# Editing a minibinder against a Ycf48/Hcf136-like protein

The target is the photosynthesis system II assembly factor Ycf48/Hcf136-like domain-containing protein from a candidate division TA06 bacterium.

Target sequence: MSKRGLVVLGVMLLFLATPVRPGGVDSDPKHLPDTHRKLNGVCTVTEALTWAVGDSGIILRRGGSPAWQPVDVAGIVQEHWDFHGVSFLNSNIGWVVGEKNGDPNSHLGIVLKTTNGGQTWFISWPSPPPGVRAIPFSDIHFANQRHGWITAGEKYMLRTNDGGYTWVWMLTEGRGG

Starting binder sequence: SDDDDEVIVTVYYQDEDGEWKEATETEYEDEDDVPDSEELEVMAQEVLKAHPKAKEVFAVLTRNGEFVEGVAINVPPQ

A model of the two together, with the target as the first chain:
Amino acid sequence: MSKRGLVVLGVMLLFLATPVRPGGVDSDPKHLPDTHRKLNGVCTVTEALTWAVGDSGIILRRGGSPAWQPVDVAGIVQEHWDFHGVSFLNSNIGWVVGEKNGDPNSHLGIVLKTTNGGQTWFISWPSPPPGVRAIPFSDIHFANQRHGWITAGEKYMLRTNDGGYTWVWMLTEGRGG
Amino acid sequence: SDDDDEVIVTVYYQDEDGEWKEATETEYEDEDDVPDSEELEVMAQEVLKAHPKAKEVFAVLTRNGEFVEGVAINVPPQ
Repeated sequence: MSKRGLVVLGVMLLFLATPVRPGGVDSDPKHLPDTHRKLNGVCTVTEALTWAVGDSGIILRRGGSPAWQPVDVAGIVQEHWDFHGVSFLNSNIGWVVGEKNGDPNSHLGIVLKTTNGGQTWFISWPSPPPGVRAIPFSDIHFANQRHGWITAGEKYMLRTNDGGYTWVWMLTEGRGG
Repeated sequence: SDDDDEVIVTVYYQDEDGEWKEATETEYEDEDDVPDSEELEVMAQEVLKAHPKAKEVFAVLTRNGEFVEGVAINVPPQ
């Protein structure tokens, strides 16, 4: 059996099986799967490309079509992470930060970096200082491929000048308690 | 600041099995000798040279047991 027969049949079934509900409350795109989870961060990269991130492993990309596409990250149990910040420089290079969920005594921070538009990700967990419990990463911003900042917990900032290879951890002056 | 402060720099590395190890520990009695972040990075790089399979190296400055500043090198998988 040829692949061409399967492709044609699949396409026709999709078009015929799903009548569009025009103008509904959630008419944007094929629905975010399980949209009961909180969305926490958004980054518009171009007029045609936006990323959104949220609780319970949500990473979404919208570009080239009206539908939001979920983005999978290999190498983690994705639903165990709440994502709080997203920063992309262009269609290829970007970062996502967040924290481990599900343990009230641990909020381990995570950094995800892509250089290919979310097709693959480098994963890191910059360790907190010794004697400090795990610290969630709450936001991220990169000004260019080398220089970026992460906010961590209520009183730490992380800075990189080499694209996330080296992080300087600093206490902030604006200690909100 | 107070010259009675206990200032310690400890450099840690994470081995291939993910276990953290202490590589060096230095106490500073003179505030003028306390390393800044650039010097902490040099100390971390020196430990990385000694442990080239480390997954992460972290140079940590504490004052009276409290964290002040640290430099972490995250080694990408090769």

All structures and outcomes here are computed predictions rather than measurements, and real binding may differ.

## Mutant 1: S37F/A72M

S37F/A72M ranks better than the starting design and becomes the running best. In binder helix 1, S37 only grazes target V168, whereas phenylalanine rests against V168 and M170. On binder strand 4, M72 keeps alanine's backbone hydrogen bond with target W167 and also reaches P126. Both edits add hydrophobic contact, so neither can take sole credit.

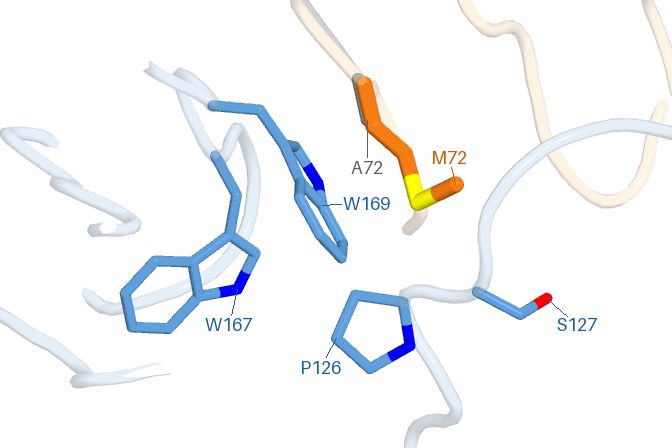
A72M near target P126, S127, W167 and W169, with the old side chain gray, the new one orange and the target blue. The close-ups each come from a single predicted structure, whose polar contacts are dashed; the text goes by what most predictions agree on, which may be fewer bonds.

## Mutant 2: E69D

E69D is predicted to be advantageous and is carried forward. The glutamate on binder strand 4 only brushes target W169, while the shorter aspartate forms a salt bridge with target R175. Binder E66 also gains one with target K155, so better charge pairing may explain the improvement.

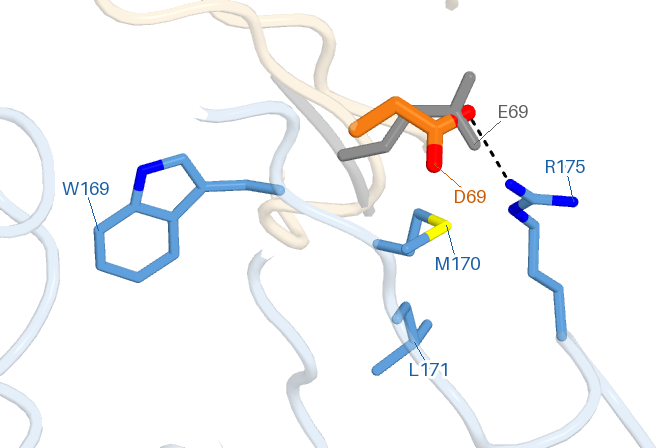
E69D beside target W169, M170, L171 and R175.

## Mutant 3: V68L/G70L

V68L/G70L ranks far worse than the running best and is dropped. Binder V68 and G70 pair backbone to backbone with target L171 and W169, joining strand 4 to a target strand; V68 also packs against L171. The mutant cannot be placed reliably, leaving no new contacts to interpret.

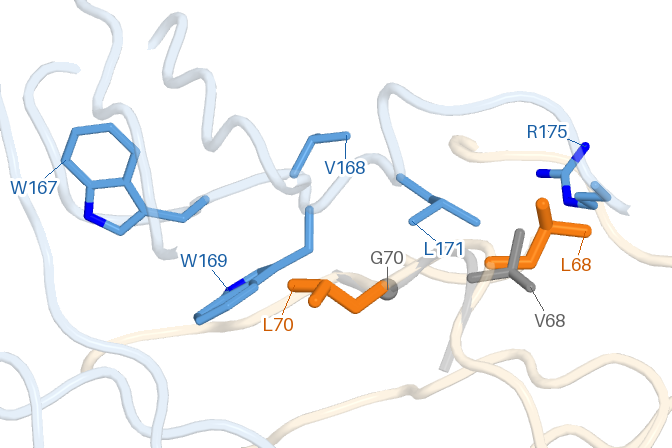
V68L/G70L laid onto the earlier pose, near target W167, V168, W169, L171 and R175.

## Mutant 4: F37M/G70A

F37M/G70A is predicted to be severely damaging, and neither edit is kept. It replaces the binder ring lying against target V168 and M170, and adds a methyl group where the binder pairs with target W169. No dependable complex emerges, and this pair alone cannot show which edit is responsible.

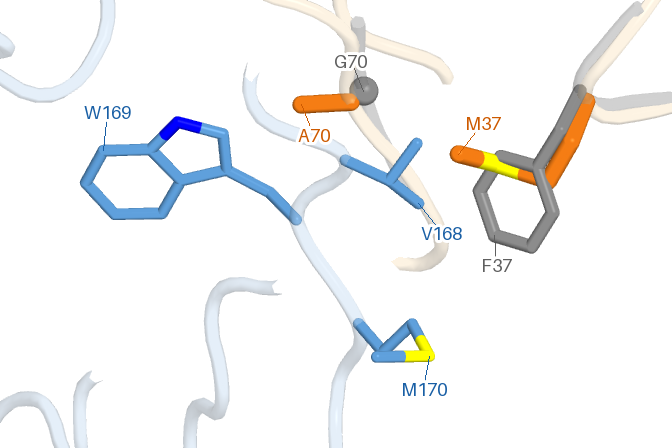
F37M/G70A overlaid on the earlier pose, with target V168, W169 and M170.

## Mutant 5: G70A

Alone, G70A ranks far worse and is discarded. Glycine's backbone bond with target W169 gives way to an uncertain binding arrangement, so this edit could by itself account for the previous loss. Alanine can make the same backbone bond in principle, and the contacts do not explain the sensitivity.

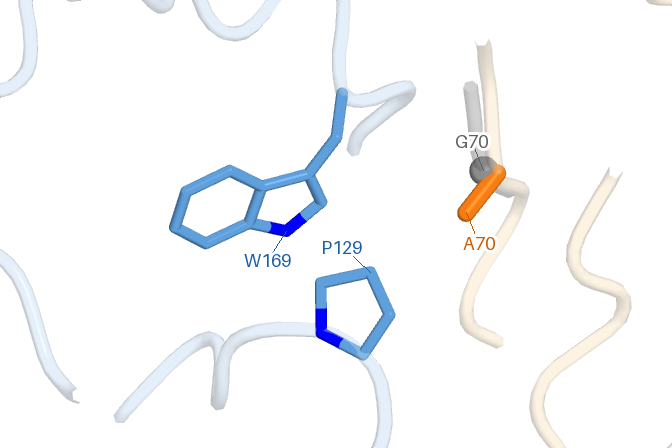
G70A near target P129 and W169.

## Mutant 6: F37S

The reversion F37S ranks far worse, so F37 stays. With the ring removed from target V168 and M170, the binder has no trustworthy placement. This suggests that covering those hydrophobic side chains matters in the running best, although the starting design did form a modelled interface with serine.

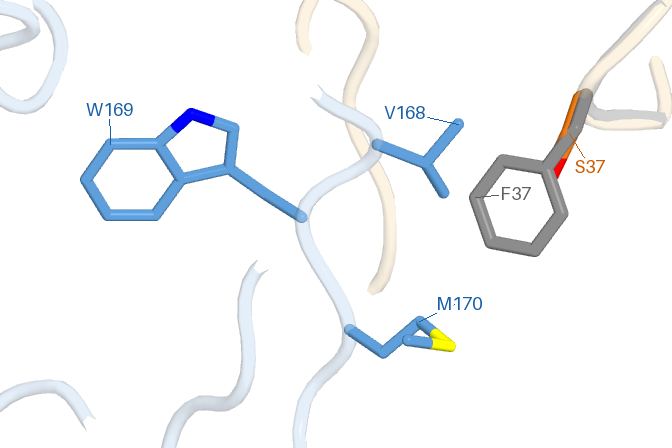
F37S laid onto the earlier pose, beside target V168, W169 and M170.

## Mutant 7: M72L

M72L is predicted to be damaging and is not adopted. Like methionine, leucine touches target P126 and S127 and pairs with the W167 backbone, and it even adds contact with W169. However, binder E66 loses its salt bridge with target K155, and binder P77 leaves target F122. The branched side chain may shift how the binder sits, at a cost elsewhere.

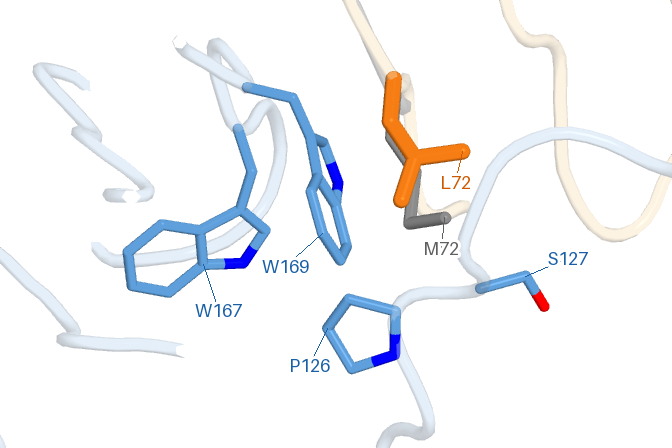
M72L among target P126, S127, W167 and W169.

## Mutant 8: F67Q

F67Q ranks better and joins the running best. On binder strand 4, phenylalanine lies against target P129, V132, Y156 and W169. Glutamine retains the V132 and W169 contacts and the bond from its own backbone to Y156, while touching target R133 and hydrogen bonding to that residue's backbone. Its amide may suit this loop by satisfying a polar group that a phenyl ring cannot.

Neighbouring contacts shift too: binder Y12 trades target P130 for V132, and binder W20 gains target P128 and P129.

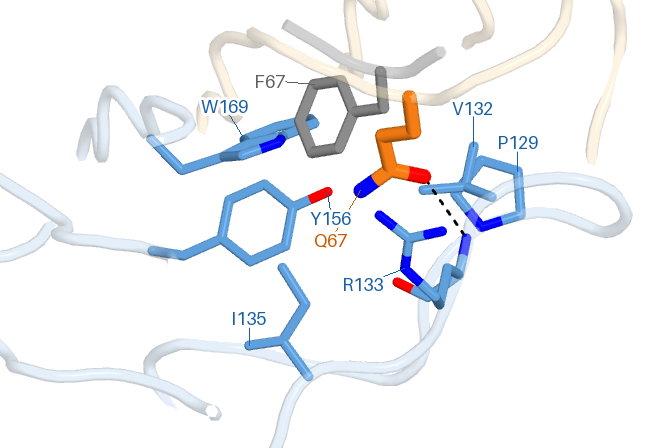
F67Q with target P129, V132, R133, I135, Y156 and W169.

## Mutant 9: Q67K

With Q67K, the design ranks far worse, and glutamine is retained. Binder Q67 hydrogen bonds to the backbone of target R133, but the lysine mutant yields no reliable complex. Since uncharged phenylalanine and glutamine both fit, a positive charge near R133 is a plausible cause.

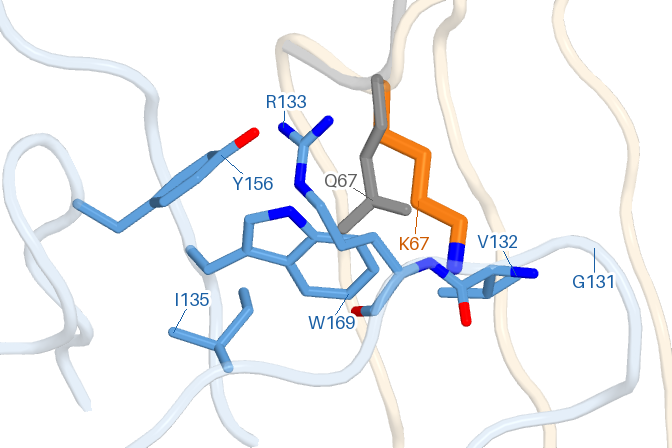
Q67K overlaid on the earlier pose, near target V132, R133, Y156 and W169.

## Mutant 10: F58L/N74G

F58L/N74G is predicted to be highly damaging and is set aside. On binder strand 3, leucine keeps phenylalanine's contacts with target P129, V132 and W169 but loses W125 and P128. On strand 4, G74 preserves the backbone bond with target Y165 but lacks asparagine's packing against S124 and Y165. Either loss could contribute, as could glycine's flexibility.

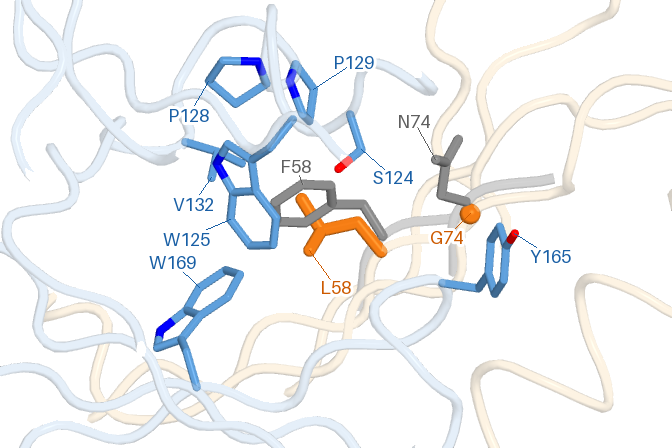
F58L/N74G with target S124, W125, P128, P129, V132, Y165 and W169.

## Mutant 11: E56Y/V71I

E56Y/V71I ranks far better, and both edits are carried forward. On binder strand 3, tyrosine keeps glutamate's contact with target P126 and adds a hydrogen bond to the backbone of I123. On strand 4, isoleucine extends valine's packing from target V168 to T166 as well. Binder F58 and M72 also gain target P126, and binder N74 bonds to the backbone of target G164. The benefit may come from either edit or both.

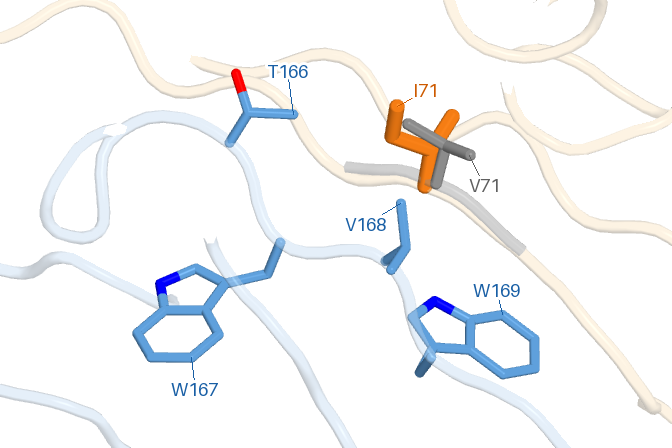
V71I beside target T166, W167, V168 and W169.

## Mutant 12: Y56F

Y56F ranks worse, leaving tyrosine in place. The ring still meets target P126, but without the hydroxyl it cannot hydrogen bond to target I123. Binder P76 also loses target F122. Because only the hydroxyl is removed, the comparison suggests that its bond helps position the binder.

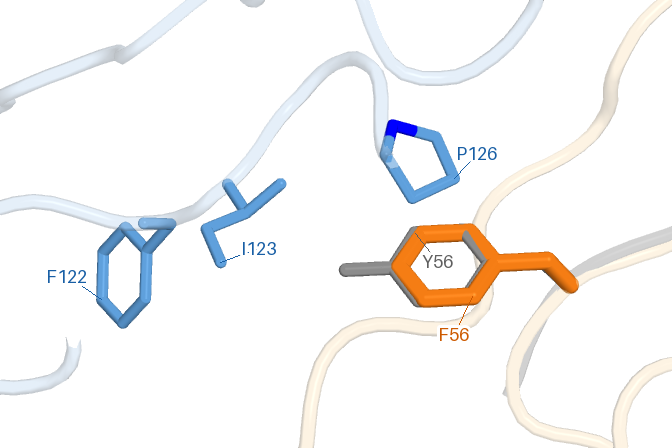
Y56F near target F122, I123 and P126.

## Mutant 13: F58M/D69N

F58M/D69N is predicted to be tolerated, ranking about the same, and the running best is unchanged. Methionine preserves contact with target W125, P128 and P129 while exchanging P126 for W169. Binder D69 no longer has its salt bridge at this stage and only skims the target, so its charge may be dispensable; asparagine settles against target M170. The two edits could also offset each other.

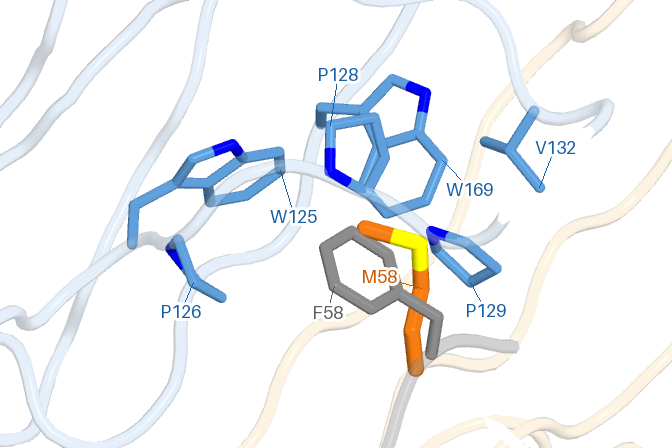
F58M among target W125, P126, P128, P129, V132 and W169.

## Mutant 14: I73F

I73F ranks worse and is not kept. Isoleucine on binder strand 4 has only marginal contact with target Y165 and T166, whereas phenylalanine packs against T166. The contacts offer no explanation for the decline.

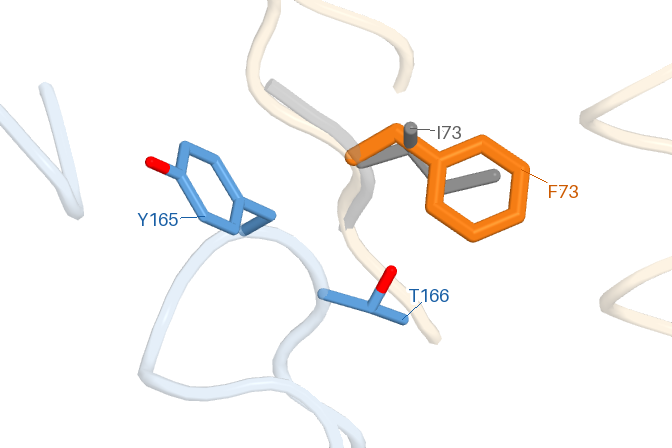
I73F beside target Y165 and T166.

## Mutant 15: W20L

The prediction for W20L is strongly damaging, so tryptophan remains. From binder strand 2, its broad ring spans target P128, P129 and P130, while leucine reaches only P129 and P130. Binder Y56 also loses its bond to target I123, and binder N74 and P76 lose packing against target S124 and F122, respectively. Aromatic faces pack well against prolines, and this one may steady the wider interface.

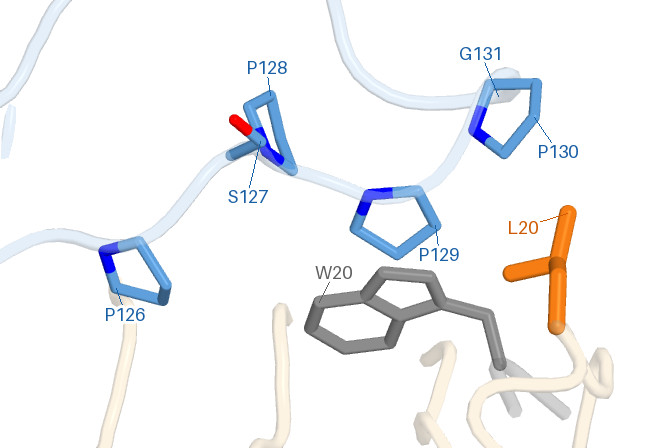
W20L along the target loop from P126 to G131.

## Mutant 16: D69I/G70Y

D69I/G70Y ranks worse and is dropped. Binder I69, like aspartate, hardly engages the target. Y70 keeps the backbone bond with target W169, packs against V132, R133 and W169, and hydrogen bonds to the R133 backbone. A large side chain can therefore fit here, at least alongside I69. However, binder Q67 loses its bond to target Y156, and binder V60 and I71 lose target W169 and T166, respectively, which may outweigh the gains.

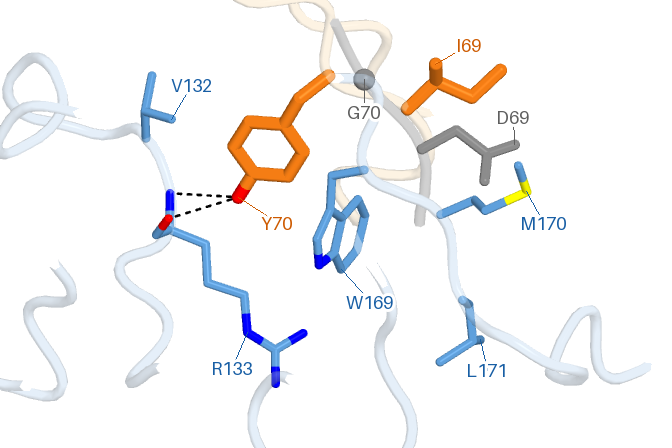
D69I/G70Y with target V132, R133, W169, M170 and L171.

## The final design

The overall best is mutant 11, which carries S37F/E56Y/F67Q/E69D/V71I/A72M. It ranks far better than the start, and its interface is predicted with confidence.

Final binder sequence: SDDDDEVIVTVYYQDEDGEWKEATETEYEDEDDVPDFEELEVMAQEVLKAHPKAKYVFAVLTRNGEQVDGIMINVPPQ

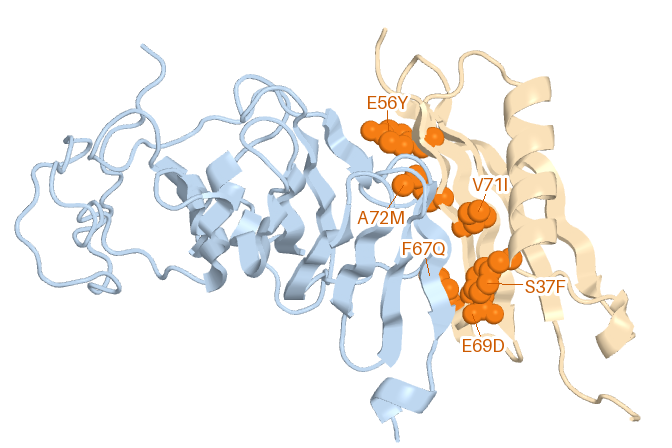
The final complex, with the target pale blue, the binder pale orange and side chains that differ from the start as orange spheres.

## What this target wants from a binder

The predictions favor a paired strand, with binder positions 68, 70, 72 and 74 bonding to the backbones of target L171, W169, W167 and Y165. Glycine is preferred at binder position 70, and methionine over leucine at 72.

Around that strand, they favor hydrophobic cover: binder F37 over target V168 and M170, binder W20 across target P128 to P130, and phenylalanine, or possibly methionine, at binder position 58 against target W125 and nearby prolines. Neutral side chains that reach the target backbone also fare well, with binder Y56 bonding to target I123 and binder Q67 to target R133.

On the binder, the predictions argue against serine at 37, leucine at 20, lysine at 67, phenylalanine at 73, removing the Y56 hydroxyl and the tested replacements of G70. They also discourage adding local contacts at the expense of established ones elsewhere.